Antibody variants against Psb28

The antibody Fv covered a surface of strands and an adjoining helix on the photosystem II reaction center Psb28 protein of Prochlorococcus marinus. All structures and binding outcomes described here were computed predictions, and none was measured.

Target sequence: MSSSKINPAIQFYEGVDETAIPEIRLTRSKDGKTGQAIFVFQKPDALSEATTGDITGMTLIDDEGALKTREVKARFLNGEPSAIEATYTWKTESDFERFMRFAERYAKKNGLGYSSK

Starting antibody: VH: EVQLVESGGGLVQPGGSLRLSCAASGFTFSDSYMNWVRQAPGKGLEWVGEILSKEDGGTTHYAESVKGRFTISRDDSKNSLYLQMNSLKTEDTAVYYCARQNAVILKQNIKHNKEEPWGQGTTVTVSS VL: DIVMTQTPLSLSVTPGQPASISCKSSQSFVVELLNLFRNWVLQKPGQSPQRLIYEASKRASGVPDRFSGSGSGTDFTLKISRVEAEDVGVYYCMQTVRLMTFGQGTKLEIK

Predicted complex (target, then binder):
């Protein structure tokens, strides 16, 4: 029997759900057919003094499985790491649709909505 | 008050060139995506092209009908958007509008969406 | 490119009667978050286009509550519960998921 749904989550370390809620900006690449989602996490758990590993990627997890990116950067304020910026890139319409299903599930769970910058 | 004002339209012969301007005020121009949209006499709206925000590299995209002939640029220090039109054809005859588009951001605690205004338009006539 | 197809292209309505304009996209918007990118624009006679509905169903500032938007998948609808004379103009659906594309326009006239 299939069981309950997996809660959508974002991880910087395998098996460890990040509790900081990012801002997610959607943009287009140069050709207009591919695009990116840029995640900015302010003061995420992954940068806390309690963590000991290097961050080499970001994993987006939901009922359909995992989406991964290695495009992860720390941002610094006054010489100390203060934020993580991660970029997820899609190259096909199918990849975009898969990403948007994750984004919708994650947004519903965490109360995210549309905002303009 | 958010405003967009287009200028630079006029009468030009086929094969000629014209540069349109769009002056923006009342919002942070450098954060905005900007679009050119045109409307030929008696016709519907047709997208011409876009330029993304400074944060997104100021990347431009064009409708196939104008690609290679039109160039969109911006000067964030002057809050100005430009459309350089070269090799003009009679089919380019239209009212040209600039329009602001918000970047899409998902976040917590959303209060309101910023306006996406259109200018009043500037008329370009390409005729012998 | 996402093609937007409006029906009807012309609509003549007696004041006080309802009106409905349909917009079909060539690509499905199954994910409701994609509604962020769906708009309706009104161009009144002699005026520039103005945003009427954004995020599929939200009214822009100053738009009366007789206007409503809805839809999912490929089908989006603008409804006017009771048409008034000031509602004349051309209505365009618009999407900004990939670039920016418009429907053909629906000209609304008063009978």

Numbering is sequential along each chain, with H: and L: marking heavy and light chain residues and target residues left unprefixed. At the start, CDR-H3 made backbone hydrogen bonds to Ile24 and Leu26 and to Gly113 and Ser115 near the C-terminus. Acidic CDR-H2 residues met Arg25 and Arg28, while CDR-L1 lay over the helix from Phe96 to Glu104. Each step was made on the current lead, the best design so far, and judged against it.

The first step paired H:Lys114Glu with L:Leu36Trp, and the calculation was indifferent. The glutamate kept the backbone hydrogen bond to Ser116 but gave up contact with Lys117, while the tryptophan spread from Tyr114 onto Gly113. The starting design remained the current lead.

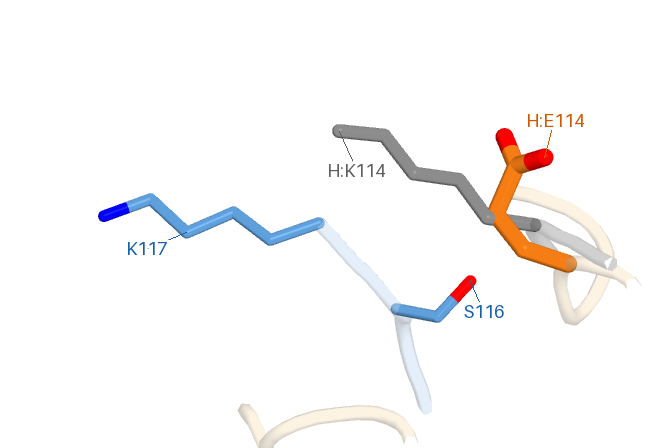
H:Lys114Glu is shown beside Ser116 and Lys117, with the old side chain gray, the new one orange and target residues blue. Dashes in these pictures mark polar contacts in a single prediction; the text follows the consensus of the predictions, so the two can differ.

H:Ile110Gly together with H:Lys114Glu was favored by the calculation, and both were carried forward. The two positions lost most of their contact with the target's C-terminal segment, but new backbone hydrogen bonds joined H:Asn109 to Gly111 and H:Lys111 to Tyr114. Removing the branched isoleucine may have let the loop pair more fully, although neither replacement was tested alone.

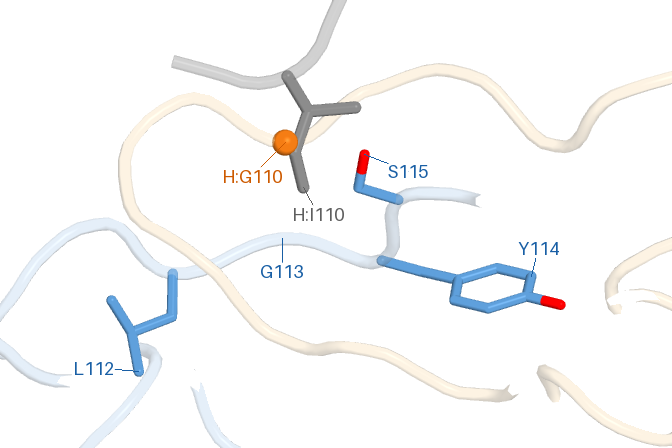
H:Ile110Gly is shown with target residues Leu112 to Ser115.

The combination of H:Glu55Ser, H:Ile105Val, H:Leu106Phe and L:Val31Thr was disfavored by the calculation. The new valine preserved the isoleucine's contacts, and the phenylalanine reached Ile24, Leu26 and Tyr114. However, the serine forfeited salt bridges to Arg25 and Lys117, and the threonine largely withdrew from Met100, Arg101 and Glu104. Those losses plausibly outweighed the added aromatic packing.

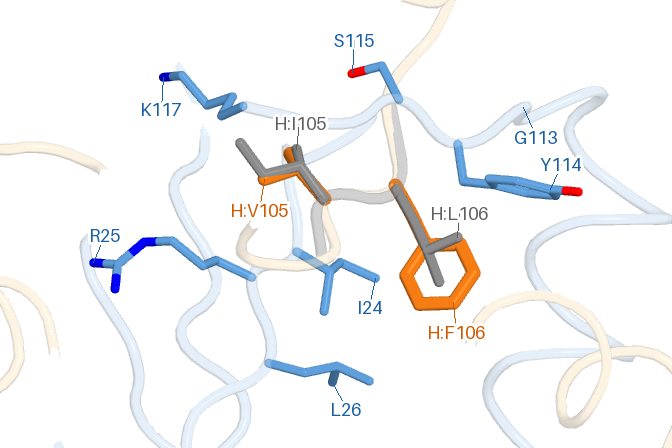
H:Ile105Val and H:Leu106Phe appear with target residues Ile24 to Leu26, Gly113 to Ser115 and Lys117.

H:Gln108Pro, tried alone, was disfavored. Proline lay against Ile21 and Leu112 just as glutamine had, so the local contacts offered no explanation. Farther away, H:Tyr33 and H:Asp56 lost their hydrogen bonds to Thr27, perhaps reflecting a shift in how the heavy chain sat.

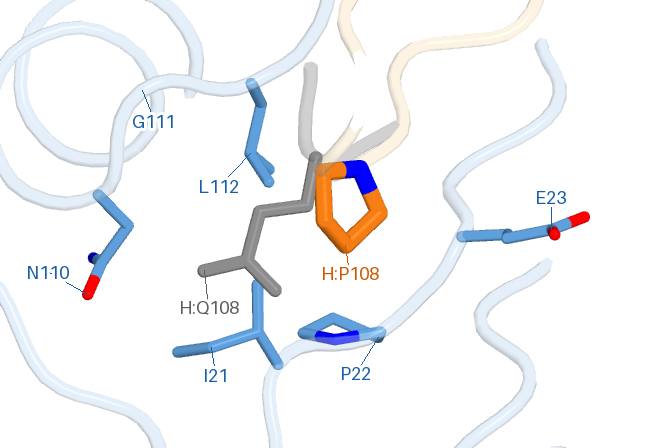
H:Gln108Pro is drawn near target residues Ile21 to Glu23 and Asn110 to Leu112.

H:Gly110Tyr made no appreciable difference and was not kept. Where glycine had only grazed the target, tyrosine made a backbone hydrogen bond to Ser116, but the bond between H:Ile105 and Ser115 disappeared. The position apparently did not require glycine's small size.

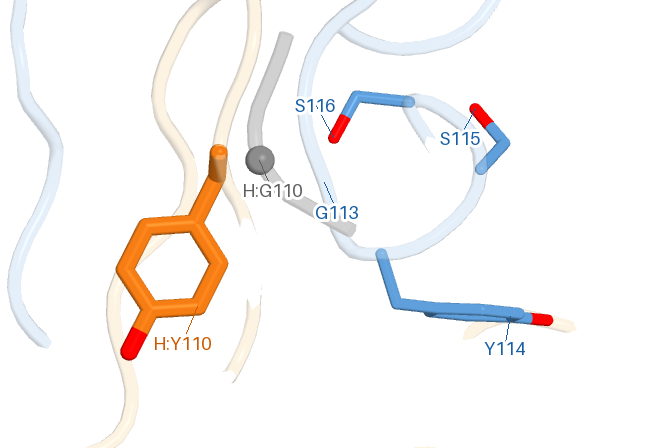
H:Gly110Tyr is shown alongside target residues Gly113 to Ser116.

With H:Tyr33Trp the calculation came out about even, and the current lead stood. The tyrosine's hydrogen bond to Thr27 gave way to packing of the larger indole against Thr27 and Arg28, seemingly a fair exchange.

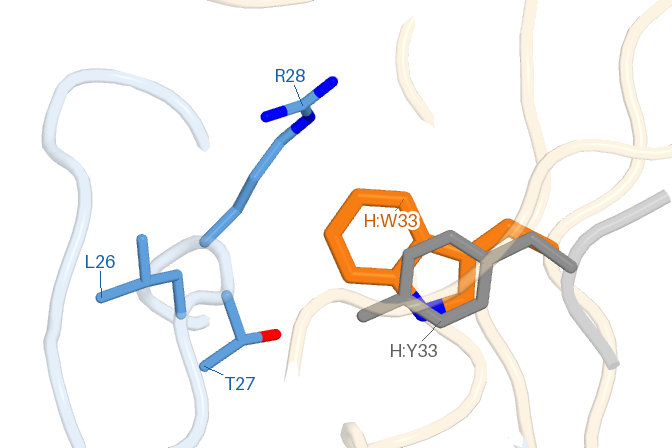
H:Tyr33Trp appears beside Leu26, Thr27 and Arg28 of the target.

H:Lys111Ile was neither favored nor disfavored, and was set aside. Both residues held Tyr114 through a hydrogen bond between backbones, which probably explains why exchanging a charged side chain for a hydrophobic one mattered so little.

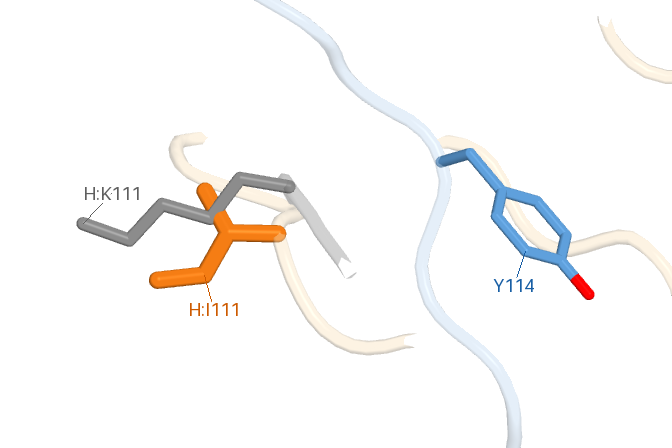
H:Lys111Ile is drawn with the target's Tyr114.

Combining H:Asn102Ser with H:Glu114Gly left the prediction about the same, and neither was retained. Serine maintained the asparagine's contact with Ser116, while glycine removed a glutamate that had scarcely reached that residue. There seemed to be little to lose by shortening them.

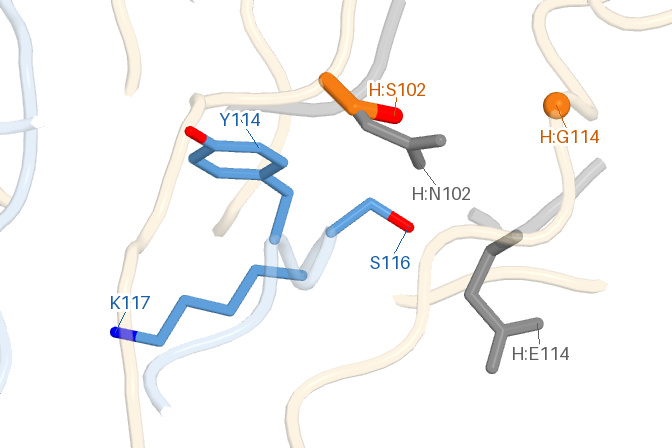
H:Asn102Ser and H:Glu114Gly are shown with target residues Tyr114, Ser116 and Lys117.

The next step, H:Asp31Ile, H:Asn113Val, L:Val31Tyr and L:Glu32Leu, was disfavored by the calculation. On the heavy chain, the isoleucine stayed against Lys117 and the valine exchanged Tyr114 for Ser116. On the helix, L:Tyr31 hydrogen bonded to Arg101 but no longer covered Met100 and Glu104, and L:Leu32 lost the backbone hydrogen bond to Glu104. A poorer fit to the helix was a likely contributor.

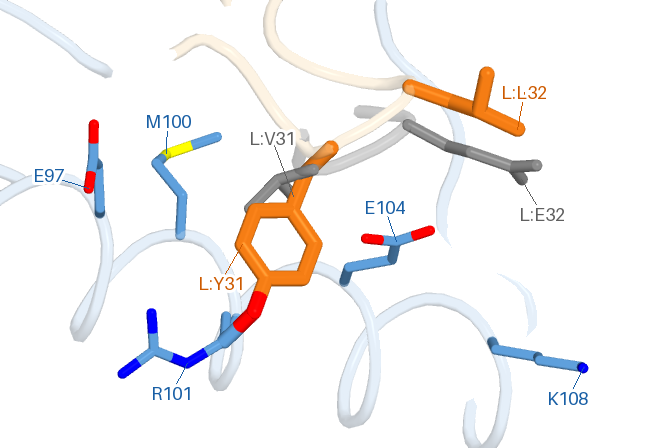
L:Val31Tyr and L:Glu32Leu appear with target residues Glu97, Met100, Arg101, Glu104 and Lys108.

H:Gln108Ile, L:Val31Tyr, L:Val97Met and L:Leu99Trp were disfavored as a group. The isoleucine and methionine kept their predecessors' partners, and the tryptophan gained packing against Arg28 and Gly32. L:Tyr31 again engaged only Arg101. Every variant that replaced L:Val31 had fared poorly, which suggested that the compact valine suited the helix, though other replacements always accompanied the change.

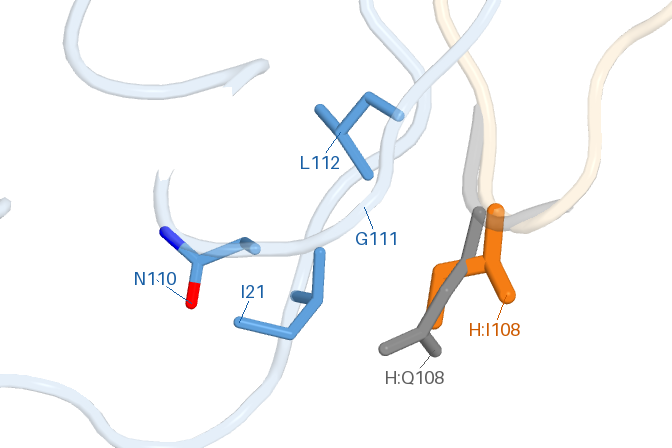
H:Gln108Ile is shown near target residues Ile21, Asn110, Gly111 and Leu112.

H:Tyr33Trp, H:Ala103Pro, H:Gln108Pro and L:Leu36Pro were slightly favored together, giving a new current lead. H:Pro103 settled against Ser116, which alanine had only brushed. H:Trp33 rested on Thr27, H:Pro108 kept Leu112 but left Ile21, and L:Pro36 stayed on Tyr114. The prolines may have stiffened the loops usefully, but H:Gln108Pro had been disfavored alone, so its effect was presumably offset or altered by its companions.

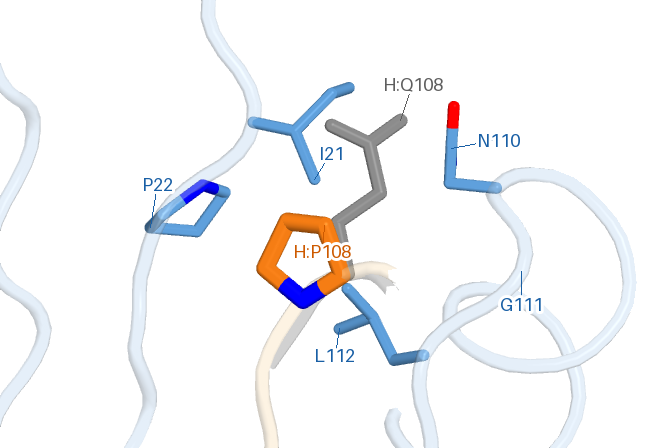
H:Gln108Pro is drawn with target residues Ile21, Pro22 and Asn110 to Leu112.

L:Leu34Met was slightly favored by the calculation and joined the current lead. Like leucine, methionine lay against Phe96 and Met100. Its flexible, unbranched side chain may have let the surrounding loop settle closer, since L:Gln27 gained a hydrogen bond to Glu97, L:Val30 met the same residue, and L:Phe37 reached Leu26.

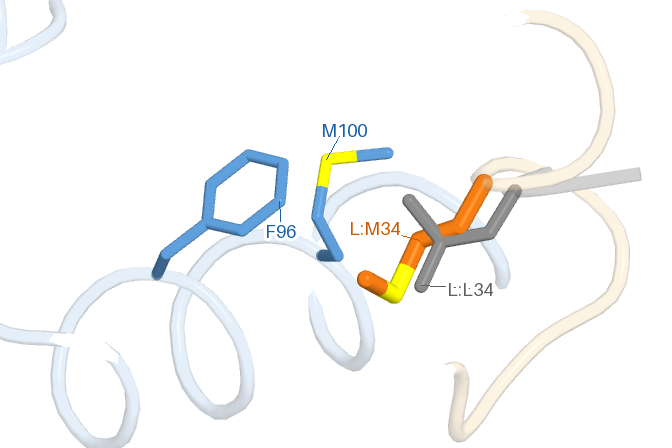
L:Leu34Met appears beside the target's Phe96 and Met100.

The set H:Leu52Gln, H:Asp56Leu, L:Pro36Met and L:Glu55Leu was strongly disfavored. H:Leu56 still touched Arg25 but could supply neither the aspartate's salt bridge to it nor the hydrogen bond to Thr27, and H:Trp33 came away from Thr27 and Arg28. The methionine kept Tyr114, and the other two positions had been marginal contacts. Loss of the aspartate was therefore the likeliest cause, though it was not isolated.

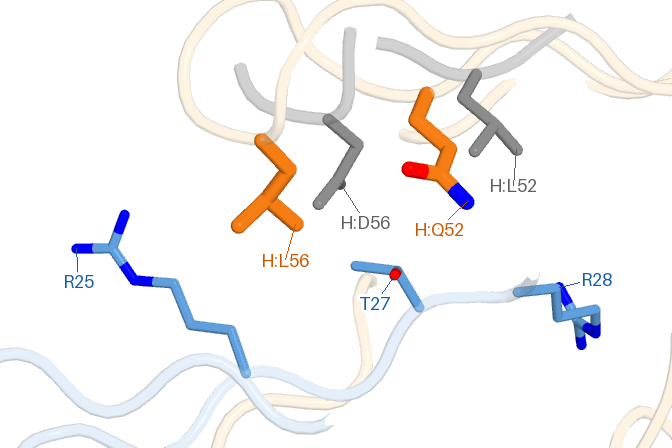
H:Asp56Leu and H:Leu52Gln are shown with target residues Arg25, Thr27 and Arg28.

For H:Val104Ser the calculation was slightly in favor, and the replacement was kept. Serine preserved the backbone hydrogen bond and packing with Leu26 and added contact with Tyr114, while H:Pro108 regained Ile21. The smaller side chain perhaps eased the loop's fit, although some contacts elsewhere were lost.

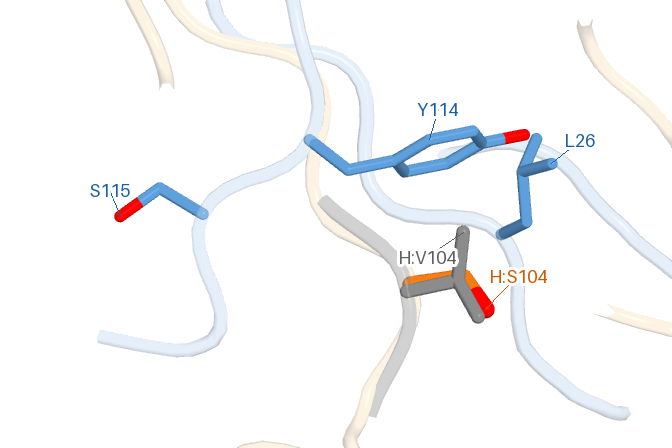
H:Val104Ser is drawn with Leu26, Tyr114 and Ser115 of the target.

H:Thr59Tyr with H:Gly110Gln drew no clear preference, leaving the current lead in place. The tyrosine lay against Ser29 and Lys30, which threonine had hardly reached, while glutamine stayed as peripheral as glycine. Lost hydrogen bonds from H:Asp56 to Thr27 and from H:Lys111 to Tyr114 may have cancelled the gain.

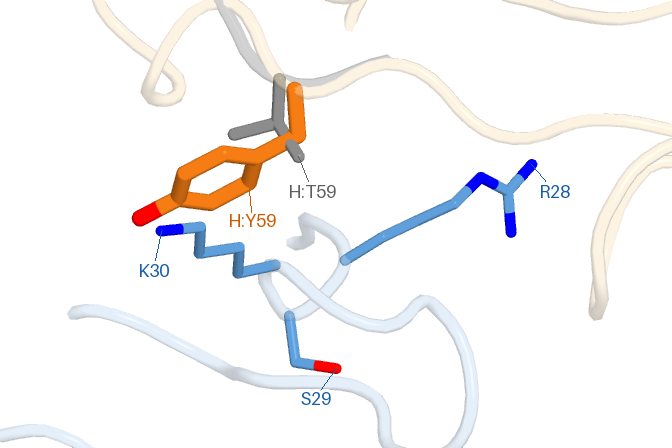
H:Thr59Tyr appears beside target residues Arg28, Ser29 and Lys30.

The best design of the series carried H:Tyr33Trp, H:Ala103Pro, H:Val104Ser, H:Gln108Pro, H:Ile110Gly, H:Lys114Glu, L:Leu34Met and L:Leu36Pro. The calculation strongly favored it over the start and predicted its interface with confidence.

Final antibody: VH: EVQLVESGGGLVQPGGSLRLSCAASGFTFSDSWMNWVRQAPGKGLEWVGEILSKEDGGTTHYAESVKGRFTISRDDSKNSLYLQMNSLKTEDTAVYYCARQNPSILKPNGKHNEEEPWGQGTTVTVSS VL: DIVMTQTPLSLSVTPGQPASISCKSSQSFVVELMNPFRNWVLQKPGQSPQRLIYEASKRASGVPDRFSGSGSGTDFTLKISRVEAEDVGVYYCMQTVRLMTFGQGTKLEIK

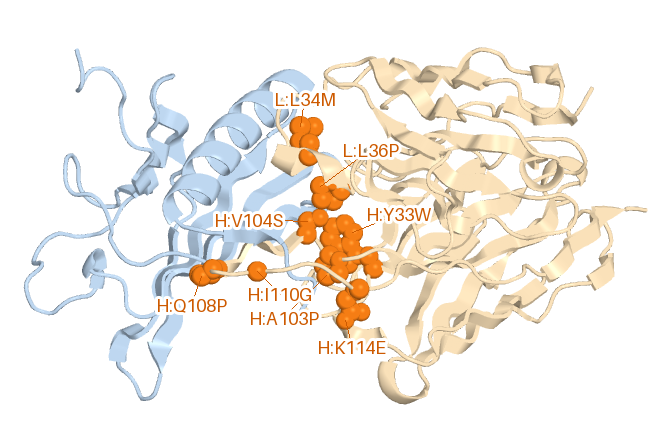
The whole final complex is shown with the target pale blue, the antibody pale orange and side chains that differ from the start as orange spheres.

Against this target, the predictions favored a CDR-H3 that paired its backbone with Ile24, Leu26 and the stretch from Gly111 to Ser115. A small residue suited H:104. Side chain identity mattered less at H:111, and at H:110, where glycine, tyrosine and glutamine all served, although isoleucine may be best avoided. Arg25 and Arg28 were matched by carboxylates at H:50, H:55 and H:56, with an aromatic residue at H:33 beside Thr27. The helix was best covered by hydrophobic side chains of modest size, namely valine at L:31, leucine at L:33 and methionine at L:34, with the backbone of L:32 bonded to Glu104. The predictions argued against removing the CDR-H2 acids or placing a polar or bulky residue at L:31, though both cautions rested on combined replacements. Added aromatic bulk by itself brought no predicted gain in binding.